The binder covered a surface of GTP cyclohydrolase 1 made up of a β-sheet, its exposed edge strand, and the neighbouring helices and loops. The 66-residue minibinder laid its first helix across the sheet and paired its first strand with that edge.

Target sequence: MEEDVINILKSIGEDPTREGLLNTPKRVKKAYEFLTSGYRADITKIVNGAIFEEPTEGMVLVRDIEMYSLCEHHLLPFYGKAHVAYLPNKKIIGISKIPRIVDVFARRLQVQERLTEQIAYAIQEVLDPQGVAVVIKAKHLCMMMRGVEKQNSELFTSCMLGAFKENMVTRSEFLDLIRTGST

Starting binder: DDDDDDEEEFDAFLELAEIFFDLFNTNGNIKIIFDGDNFYIYYYDKDGDEKIYVISYDEVLKQLRQ

Structure prediction before any mutation:
Amino acid sequence: MEEDVINILKSIGEDPTREGLLNTPKRVKKAYEFLTSGYRADITKIVNGAIFEEPTEGMVLVRDIEMYSLCEHHLLPFYGKAHVAYLPNKKIIGISKIPRIVDVFARRLQVQERLTEQIAYAIQEVLDPQGVAVVIKAKHLCMMMRGVEKQNSELFTSCMLGAFKENMVTRSEFLDLIRTGST
Amino acid sequence: DDDDDDEEEFDAFLELAEIFFDLFNTNGNIKIIFDGDNFYIYYYDKDGDEKIYVISYDEVLKQLRQ
């Protein structure tokens, strides 16, 4: 990766030997290893020992999860908030694991629609819940920075499975709980 | 006061998403783009065809305030 970064710097008209750029190839390598760490993550290891069989009826919600990802079209960031809920059947998960599942898919080259779906289906596979709901709202720097019309564009995506897809009351409860209301 | 506008924006996204889920049984997926002026709601109908609905922010706020 470092040699590839040096070649990118040359190609854009920079001098890779100037003091400000001497460590840039190494720093980019480290940054991209982190930003793509989702490809090497194993969900079964993340959830290990954190799944419990408990007959619970209430919705589990983790809202306002910070999300940073890379658009696969230009390798530029998109960022925002994810809101994740499931309606338990027999299994529940330690709530600290929900943001980690989001990161597994966000730390990849992504399309926001696919990211939203991947989170929802991963939770469905792990927990076999009555339903899953995922909402992401994000800003895309590839649209904002490249001089495209309407630079303030925001993208909202949702994926609803099971009870959230089929039951209007359950869906309405989720949407009400993630509403910003009092803030 | 700019934070209040962002909150109204998110609530507008949620309202539109709920309406389209309720009316169209969108196979569980909705995408909405806001360009600063208009919302563009992309959804899939029961036949799998992509549909687009466009409504201005001002119109959405007018409905929310009722």
């Amino acid at each position: 990766m470092e040699e590839d970064v040096i070649n990118i710097l040359k190609s854009i008209g920079e001098d890779p030997t100037r003091e400000g750029l001497l460590n840039t190839p190494k720093r980019v390598k480290k940054a991209y290893e982190f930003l793509t760490s989702g490809y090497r993550a194993d969900i079964t290891k993340i959830v290990n020992g954190a799944i419990f069989e408990e007959p619970t009826e209430g919705m589990v919600l983790v809202r306002d999860i910070e999300m940073y990802s890379l658009c696969e079209h230009h390798l530029l960031p998109f960022y925002g908030k994810a809101h994740v809920a499931y309606l338990p059947n027999k299994k529940i998960i330690g709530i600290s694991k929900i943001p980690r599942i989001v990161d597994v898919f966000a730390r990849r080259l992504q399309v926001q629609e696919r990211l939203t779906e991947q989170i929802a289906y991963a939770i469905q596979e792990v927990l076999d819940p009555q339903g899953v709901a995922v909402v992401i709202k994000a800003k895309h720097l590839c649209m904002m920075m490249r001089g495209v019309e309407k630079q303030n564009s925001e993208l909202f995506t949702s994926c609803m499975l099971g009870a959230f897809k089929e039951n209007m009351v359950t869906r309405s409860e989720f949407l009400d709980l993630i509403r910003t209301g009092s803030t | 006061d700019d934070d209040d506008d962002d909150e109204e924006e998110f609530d507008a996204f949620l309202e539109l998403a709920e309406i389209f889920f309720d009316l169209f049984n969108t196979n569980g997926n909705i995408k909405i783009i806001f360009d600063g002026d208009n919302f563009y709601i992309y959804y899939y109908d029961k036949d799998g065809d992509e549909k687009i609905y466009v409504i201005s922010y001002d119109e959405v706020l007018k409905q929310l305030r009722q």

All structures and effects on binding were computed, not measured, with each outcome reflecting how a model judged the predicted interface. Each design was built on the best so far, called the reference, and compared with it. Every swap was in the binder, and residues numbered above 66 belong to the target.

Design 1 changed phenylalanine 10 to arginine, aspartate 11 to tyrosine, phenylalanine 13 to tryptophan and glycine 28 to proline. Both helix phenylalanines had rested on the target's Lys137 and Phe156, Asp11 had hydrogen-bonded to Thr180, and the loop glycine had paired with the Met160 backbone. Together, the swaps severely compromised predicted affinity. No reliable complex emerged, though proline's lack of a backbone NH could have disrupted the pairing.

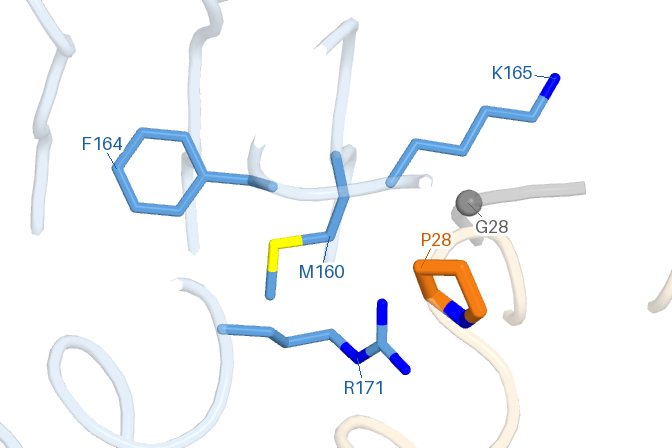
Glycine 28 to proline near the target's Met160 and Lys165, with the old side chain gray, the new one orange and target residues blue. Dashes in these pictures mark polar contacts in a single prediction; the text follows the consensus of the predictions, so the two can differ.

Design 2 changed aspartate 6 to glutamate, phenylalanine 13 to histidine, glutamate 15 to alanine and phenylalanine 21 to glutamine. The acids had grazed Lys137 and Arg179 respectively, Phe13 had covered Lys137 and Phe156, and Phe21 had lain against Ser158, Met160 and Arg171. Afterwards, the modelled complex was far less stable. It could not be placed with confidence, perhaps because two hydrophobic contacts had turned polar.

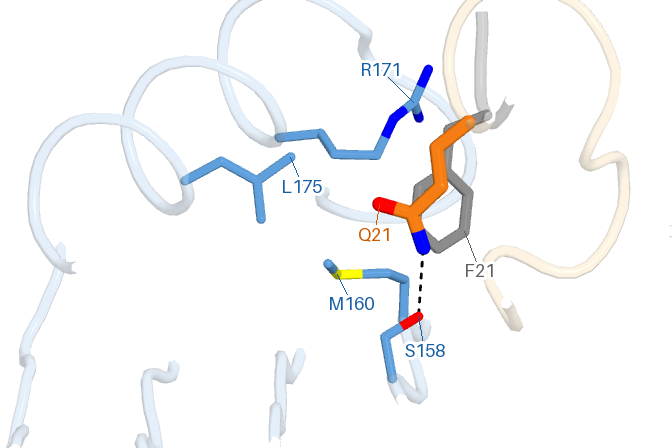
Phenylalanine 21 to glutamine beside the target's Ser158, Met160 and Arg171.

Design 3 changed glutamate 7 to tyrosine, aspartate 11 to glutamine and phenylalanine 34 to arginine. Both acids had hydrogen-bonded to Thr180, while Phe34 had paired with the Glu154 backbone. This binder was predicted to underperform the reference. Arg34 kept the pairing, but Gln11 shifted to Arg179 and Tyr7 made only glancing contacts. Losing the hold on Thr180 probably mattered.

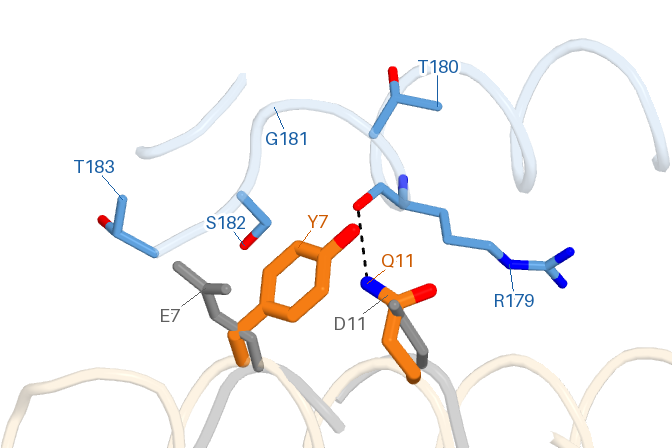
Aspartate 11 to glutamine and glutamate 7 to tyrosine near the target's Arg179 and Thr180.

Design 4 changed phenylalanine 13 to glutamine, glutamate 18 to threonine and aspartate 35 to tyrosine. The old residues had touched, in order, Lys137 and Phe156, Ser172 and Leu175, and Lys150. With these in place, predicted binding fell sharply. Gln13 retained only Phe156, Thr18 lost the Ser172 hydrogen bond, and Tyr35 merely brushed Ser153. Both new helix residues seemed to cover too little of the target.

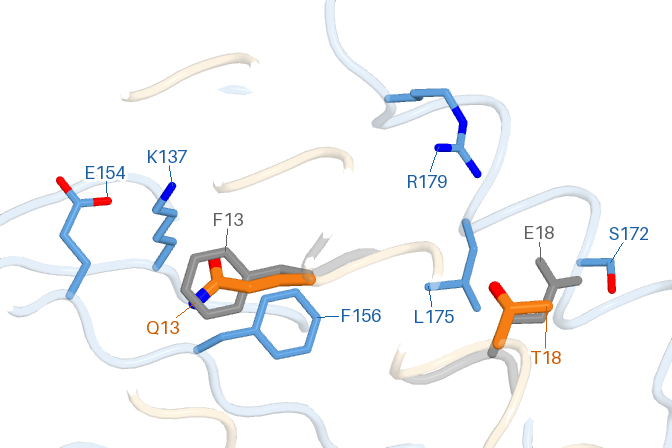
Phenylalanine 13 to glutamine and glutamate 18 to threonine, with the target's Lys137, Phe156, Ser172 and Leu175.

Design 5 changed glutamate 9 to valine, glutamate 15 to threonine and isoleucine 33 to leucine. Glu9 had sat near the like-charged Glu154, Glu15 had skimmed Arg179, and Ile33 had rested on Leu155. The computed result was tighter binding, and this became the reference. Thr15 hydrogen-bonded to Arg179, Leu33 also reached Met143, and Val9 removed a likely repulsion. Any of the three could have helped.

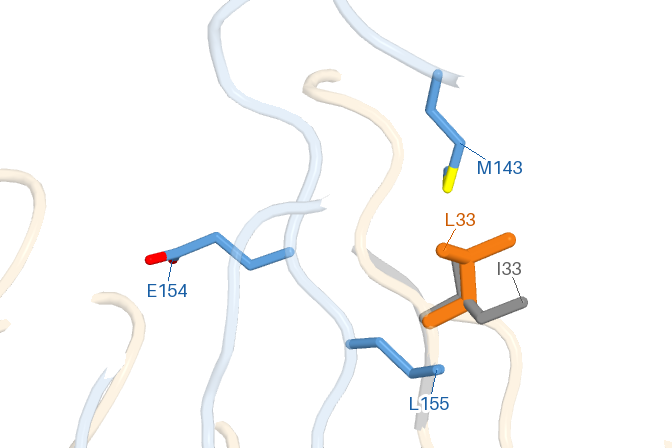
Isoleucine 33 to leucine beside the target's Met143 and Leu155.

Design 6 changed phenylalanine 10 to leucine, asparagine 25 to valine and isoleucine 32 to leucine. Phe10 had nestled among His83, Lys137, Phe156 and Ile178, Asn25 had grazed Lys165, and Ile32 had met Phe156. These swaps compromised predicted affinity. Leu32 preserved its contacts and Val25 had no steady partner. Leu10 reached only Lys137, suggesting an underfilled pocket, and neighbouring Asp11 traded its Thr180 hydrogen bonds for a salt bridge with Arg179.

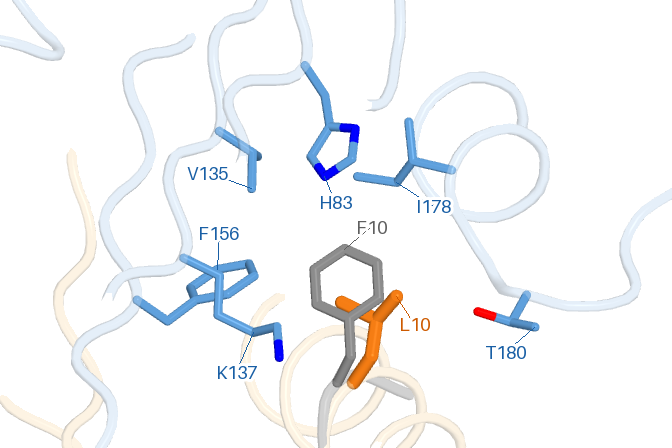
Phenylalanine 10 to leucine among the target's His83, Lys137, Phe156 and Ile178.

Design 7 changed glutamate 7 to glutamine, asparagine 25 to leucine, asparagine 27 to leucine and aspartate 35 to lysine. Glu7 had leaned on Thr180, both asparagines had brushed Lys165, and Asp35 had skimmed Lys150 and Ser153. Following these swaps, the modelled complex was less stable. Gln7 stayed on Thr180, the loop contacts remained faint or vanished, and Phe21 left Ser158. The contacts offered no clear explanation, though Lys35 put positive charge near Lys150.

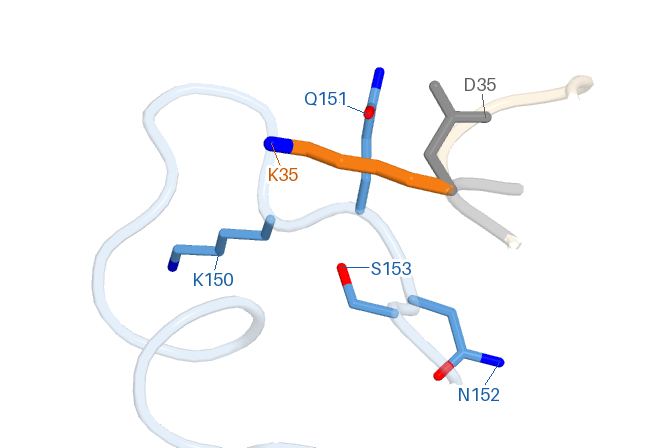
Aspartate 35 to lysine near the target's Lys150, Asn152 and Ser153.

Design 8 changed glutamate 7 to leucine, phenylalanine 10 to methionine, glycine 28 to leucine and aspartate 37 to glutamate. In order, these had touched Thr180, the pocket beside Phe156, the Met160 backbone and, faintly, Lys150. The binder was expected to trail the reference. Leu7 kept Thr180, Glu37 lost contact, and Leu28 gained packing but gave up the Met160 pairing. Met10 reached only Lys137 and Ile178, and Asp11 again released Thr180, suggesting that the ring helped seat the helix.

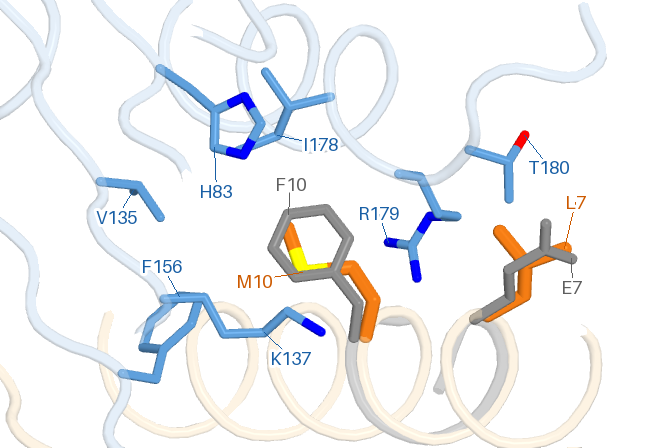
Phenylalanine 10 to methionine and glutamate 7 to leucine, with the target's Lys137, Ile178 and Thr180.

Design 9 changed glutamate 7 to tryptophan, glutamate 18 to leucine, phenylalanine 21 to valine and asparagine 29 to phenylalanine. Glu7 had touched Thr180, Glu18 had bonded to Ser172 and Arg179, Phe21 had spanned Ser158, Met160 and Arg171, and Asn29 had hydrogen-bonded to Glu117. With these swaps, predicted binding dropped steeply. Trp7, Leu18 and Phe29 all found packing, but the polar bonds at 18 and 29 disappeared and Val21 reached only Arg171. Added hydrophobic surface apparently could not compensate.

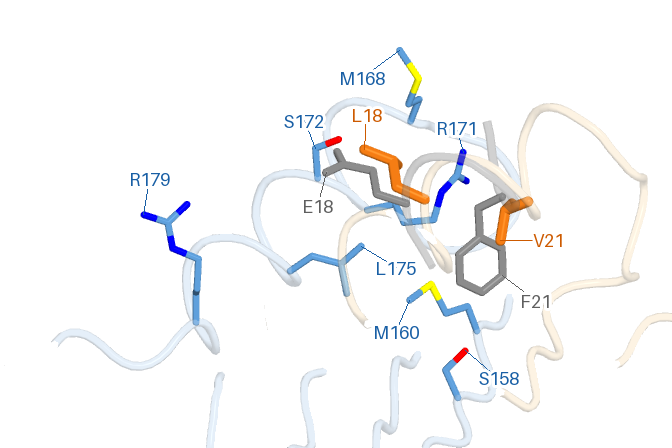
Glutamate 18 to leucine and phenylalanine 21 to valine, with the target's Met160, Arg171, Ser172 and Leu175.

Design 10 changed alanine 17 to glycine, phenylalanine 21 to valine, lysine 31 to leucine and phenylalanine 34 to valine. Ala17 had touched Phe156, Phe21 had lain between Met160 and Arg171, Lys31 had formed a salt bridge with Glu113, and Phe34 had paired with Glu154. Computed binding was much weaker. Val34 kept the pairing, but Gly17 lost contact, Val21 again fell short, and Leu31 packed without the salt bridge. Glycine may also have loosened the helix.

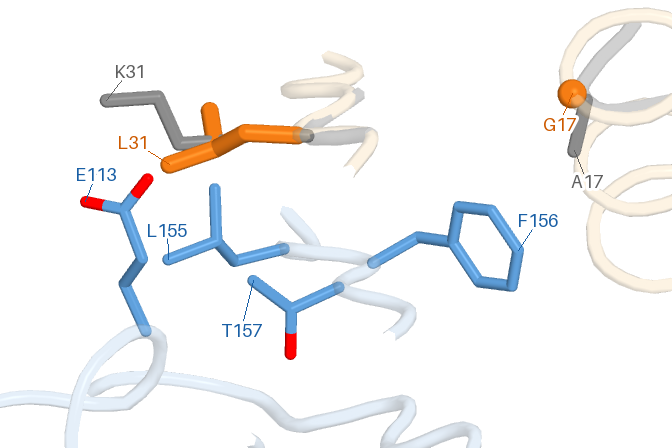
Lysine 31 to leucine and alanine 17 to glycine, with the target's Glu113, Leu155 and Phe156.

Design 11 changed glutamate 7 to aspartate, leucine 14 to methionine, isoleucine 30 to alanine and aspartate 37 to threonine. Glu7 had touched Thr180, Leu14 had packed against Phe156, Ile178 and Arg179, Ile30 had paired with Ser158, and Asp37 had grazed Lys150. The swaps greatly reduced predicted affinity. All four positions kept their partners, and Met14 added Leu175, leaving the drop largely unexplained. Small Ala30 may have supported the binder's fold poorly, as Glu18 and Phe21 both lost some packing.

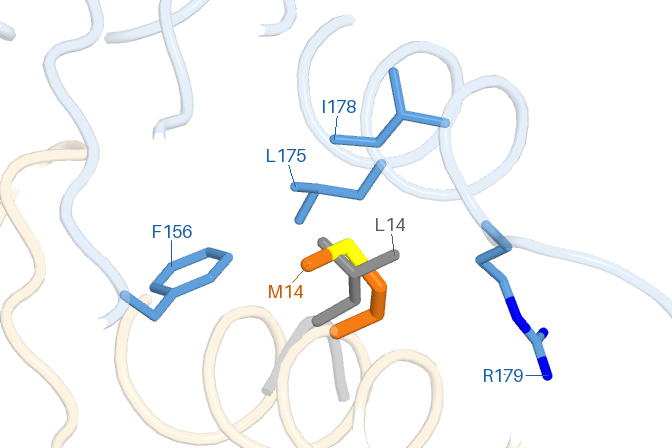
Leucine 14 to methionine among the target's Phe156, Leu175, Ile178 and Arg179.

Design 12 changed aspartate 11 to glutamate, phenylalanine 13 to valine, aspartate 22 to isoleucine and leucine 33 to isoleucine. Asp11 had gripped Arg179 and Thr180, Phe13 had covered Lys137, Glu154 and Phe156, Asp22 had formed a salt bridge with Arg171, and Leu33 had touched Met143 and Leu155. The resulting complex was predicted to be far less stable. No dependable arrangement was found, but isoleucine could not supply the salt bridge, and valine probably lacked reach.

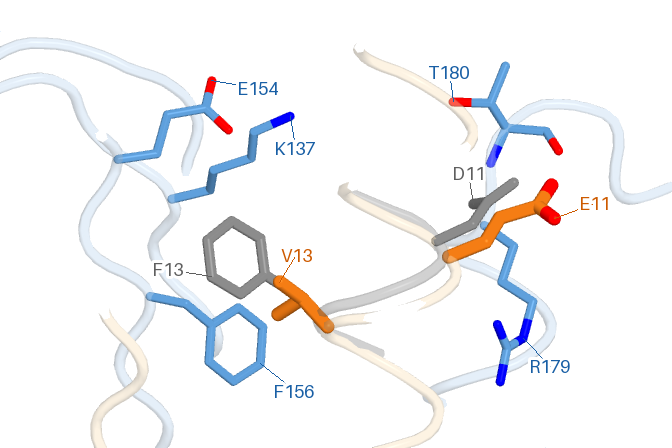
Aspartate 11 to glutamate and phenylalanine 13 to valine, with the target's Lys137, Phe156, Arg179 and Thr180.

Design 13 changed aspartate 2 to glutamine, phenylalanine 13 to methionine, phenylalanine 21 to tyrosine and asparagine 29 to lysine. Asp2 had lacked a steady partner, Phe13 had covered Lys137, Glu154 and Phe156, Phe21 had touched Ser158, Met160 and Arg171, and Asn29 had bonded to Glu117. This binder was predicted to outbind the reference and replaced it. Gln2 made only faint contacts, while Met13 kept all three partners. Tyr21 added a hydrogen bond to Ser158, and salt bridges joined Lys29 to Glu117 and Asp6 to Lys139. The gain plausibly came from adding polar bonds while largely preserving the packing.

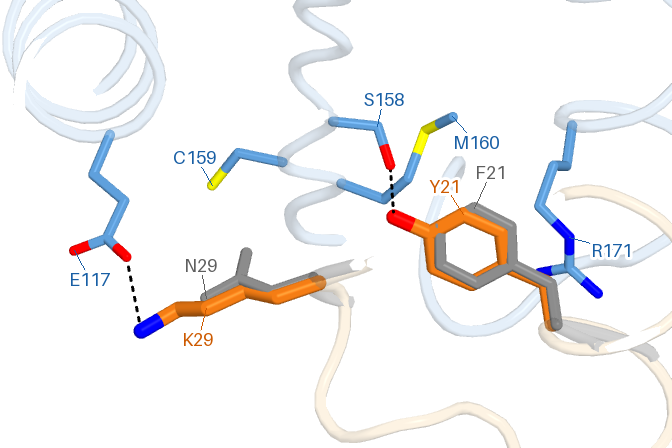
Phenylalanine 21 to tyrosine and asparagine 29 to lysine, with the target's Glu117, Ser158, Met160 and Arg171.

Design 14 changed glutamine 2 to valine, methionine 13 to leucine and asparagine 27 to serine. Gln2 had brushed Lys139 and Asn152, Met13 had spanned Lys137, Glu154 and Phe156, and Asn27 had grazed Lys165. With these in place, predicted binding fell. Ser27 changed little, Val2 lost contact, Leu13 missed Glu154, and the Asp6 salt bridge disappeared. Unbranched methionine may have fitted this spot better.

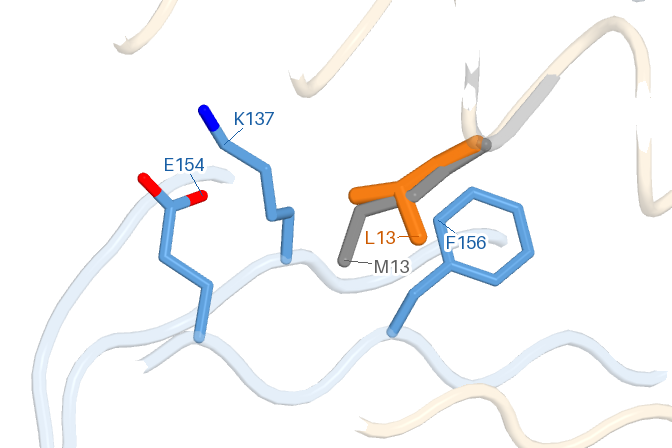
Methionine 13 to leucine beside the target's Lys137, Glu154 and Phe156.

Design 15 changed phenylalanine 10 to leucine, isoleucine 30 to glutamine, leucine 33 to tyrosine and phenylalanine 34 to tyrosine. Phe10 had filled its pocket, now including Val135, Leu33 had touched Leu155, and Ile30 and Phe34 had paired with the edge strand. The calculation gave weaker binding. The pairing survived and Tyr33 added Met143 and Ser153, but Leu10 again held only Lys137 and Tyr21 lost its Ser158 hydrogen bond. Those losses probably outweighed the gains.

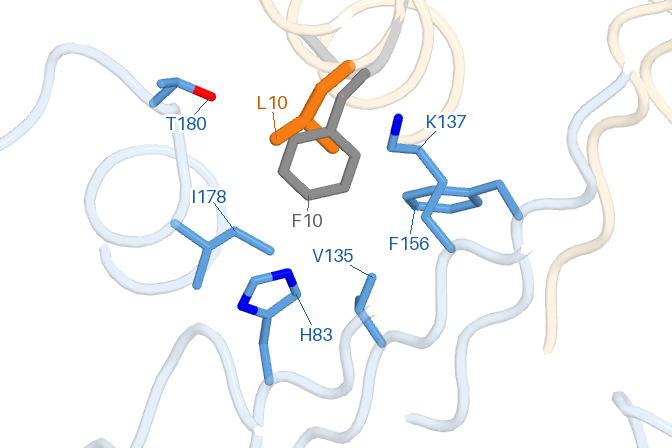
Phenylalanine 10 to leucine among the target's His83, Val135, Lys137, Phe156 and Ile178.

Design 16 changed threonine 15 to arginine, glutamate 18 to aspartate and tyrosine 21 to phenylalanine. The old residues had hydrogen-bonded to Arg179, Ser172 and Ser158 respectively. Together, these swaps lowered predicted affinity. Asp18 kept its bond, but Phe21 lost Ser158 and Arg15 found no steady partner, perhaps repelled by Arg179. This supported a role for the two hydroxyls without isolating either.

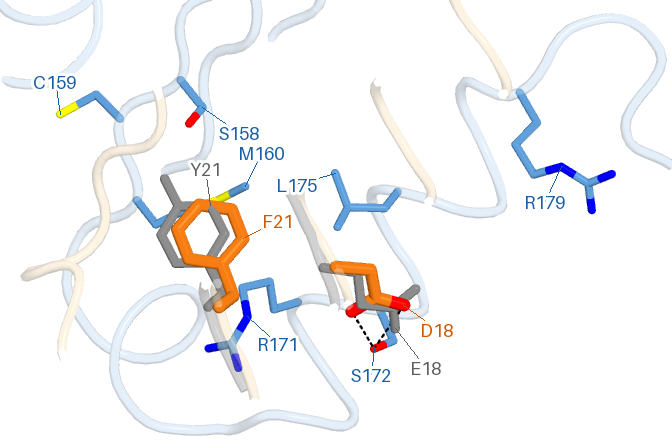
Tyrosine 21 to phenylalanine and glutamate 18 to aspartate, with the target's Ser158, Arg171 and Ser172.

The best overall was design 13, which also carried the swaps of design 5. It had a confidently modelled interface and was predicted to bind far better than the starting binder.

Final binder: DQDDDDEEVFDAMLTLAEIFYDLFNTNGKIKILFDGDNFYIYYYDKDGDEKIYVISYDEVLKQLRQ

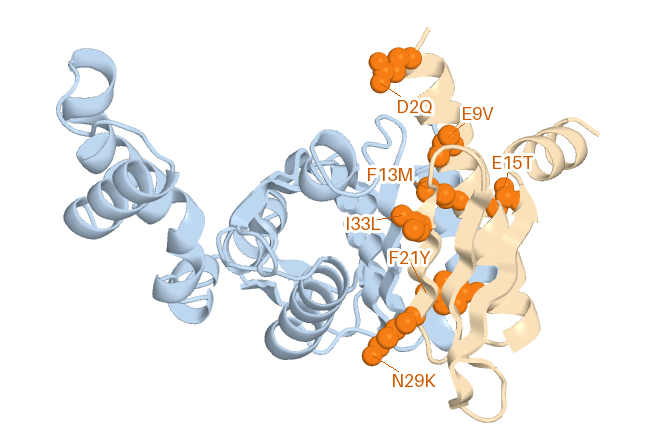
The final complex, with the target pale blue, the binder pale orange and side chains that differ from the start as orange spheres.

Although swaps were only tested in groups, the predictions favored a hydrophobic helix face over the target's Phe156. On the binder, that meant an aromatic ring at 10, flexible methionine at 13, leucine at 14 and alanine at 17, with tyrosine at 21 to pack on Met160 and bond to Ser158. Around this core, they favored Asp11 for Thr180, Thr15 for Arg179, Glu18 for Ser172, Asp22 for Arg171, and lysines at 29 and 31 for Glu117 and Glu113. Backbone pairing through binder residues 28, 30, 32 and 34 held the edge strand, with glycine preferred at 28 and leucine at 33 resting on Leu155. The predictions argued against shrinking the side chains at 10, 21 or 30, putting polar residues at 13, returning an acid to position 9 beside Glu154, or trading hydrogen bonds and salt bridges for hydrophobic bulk.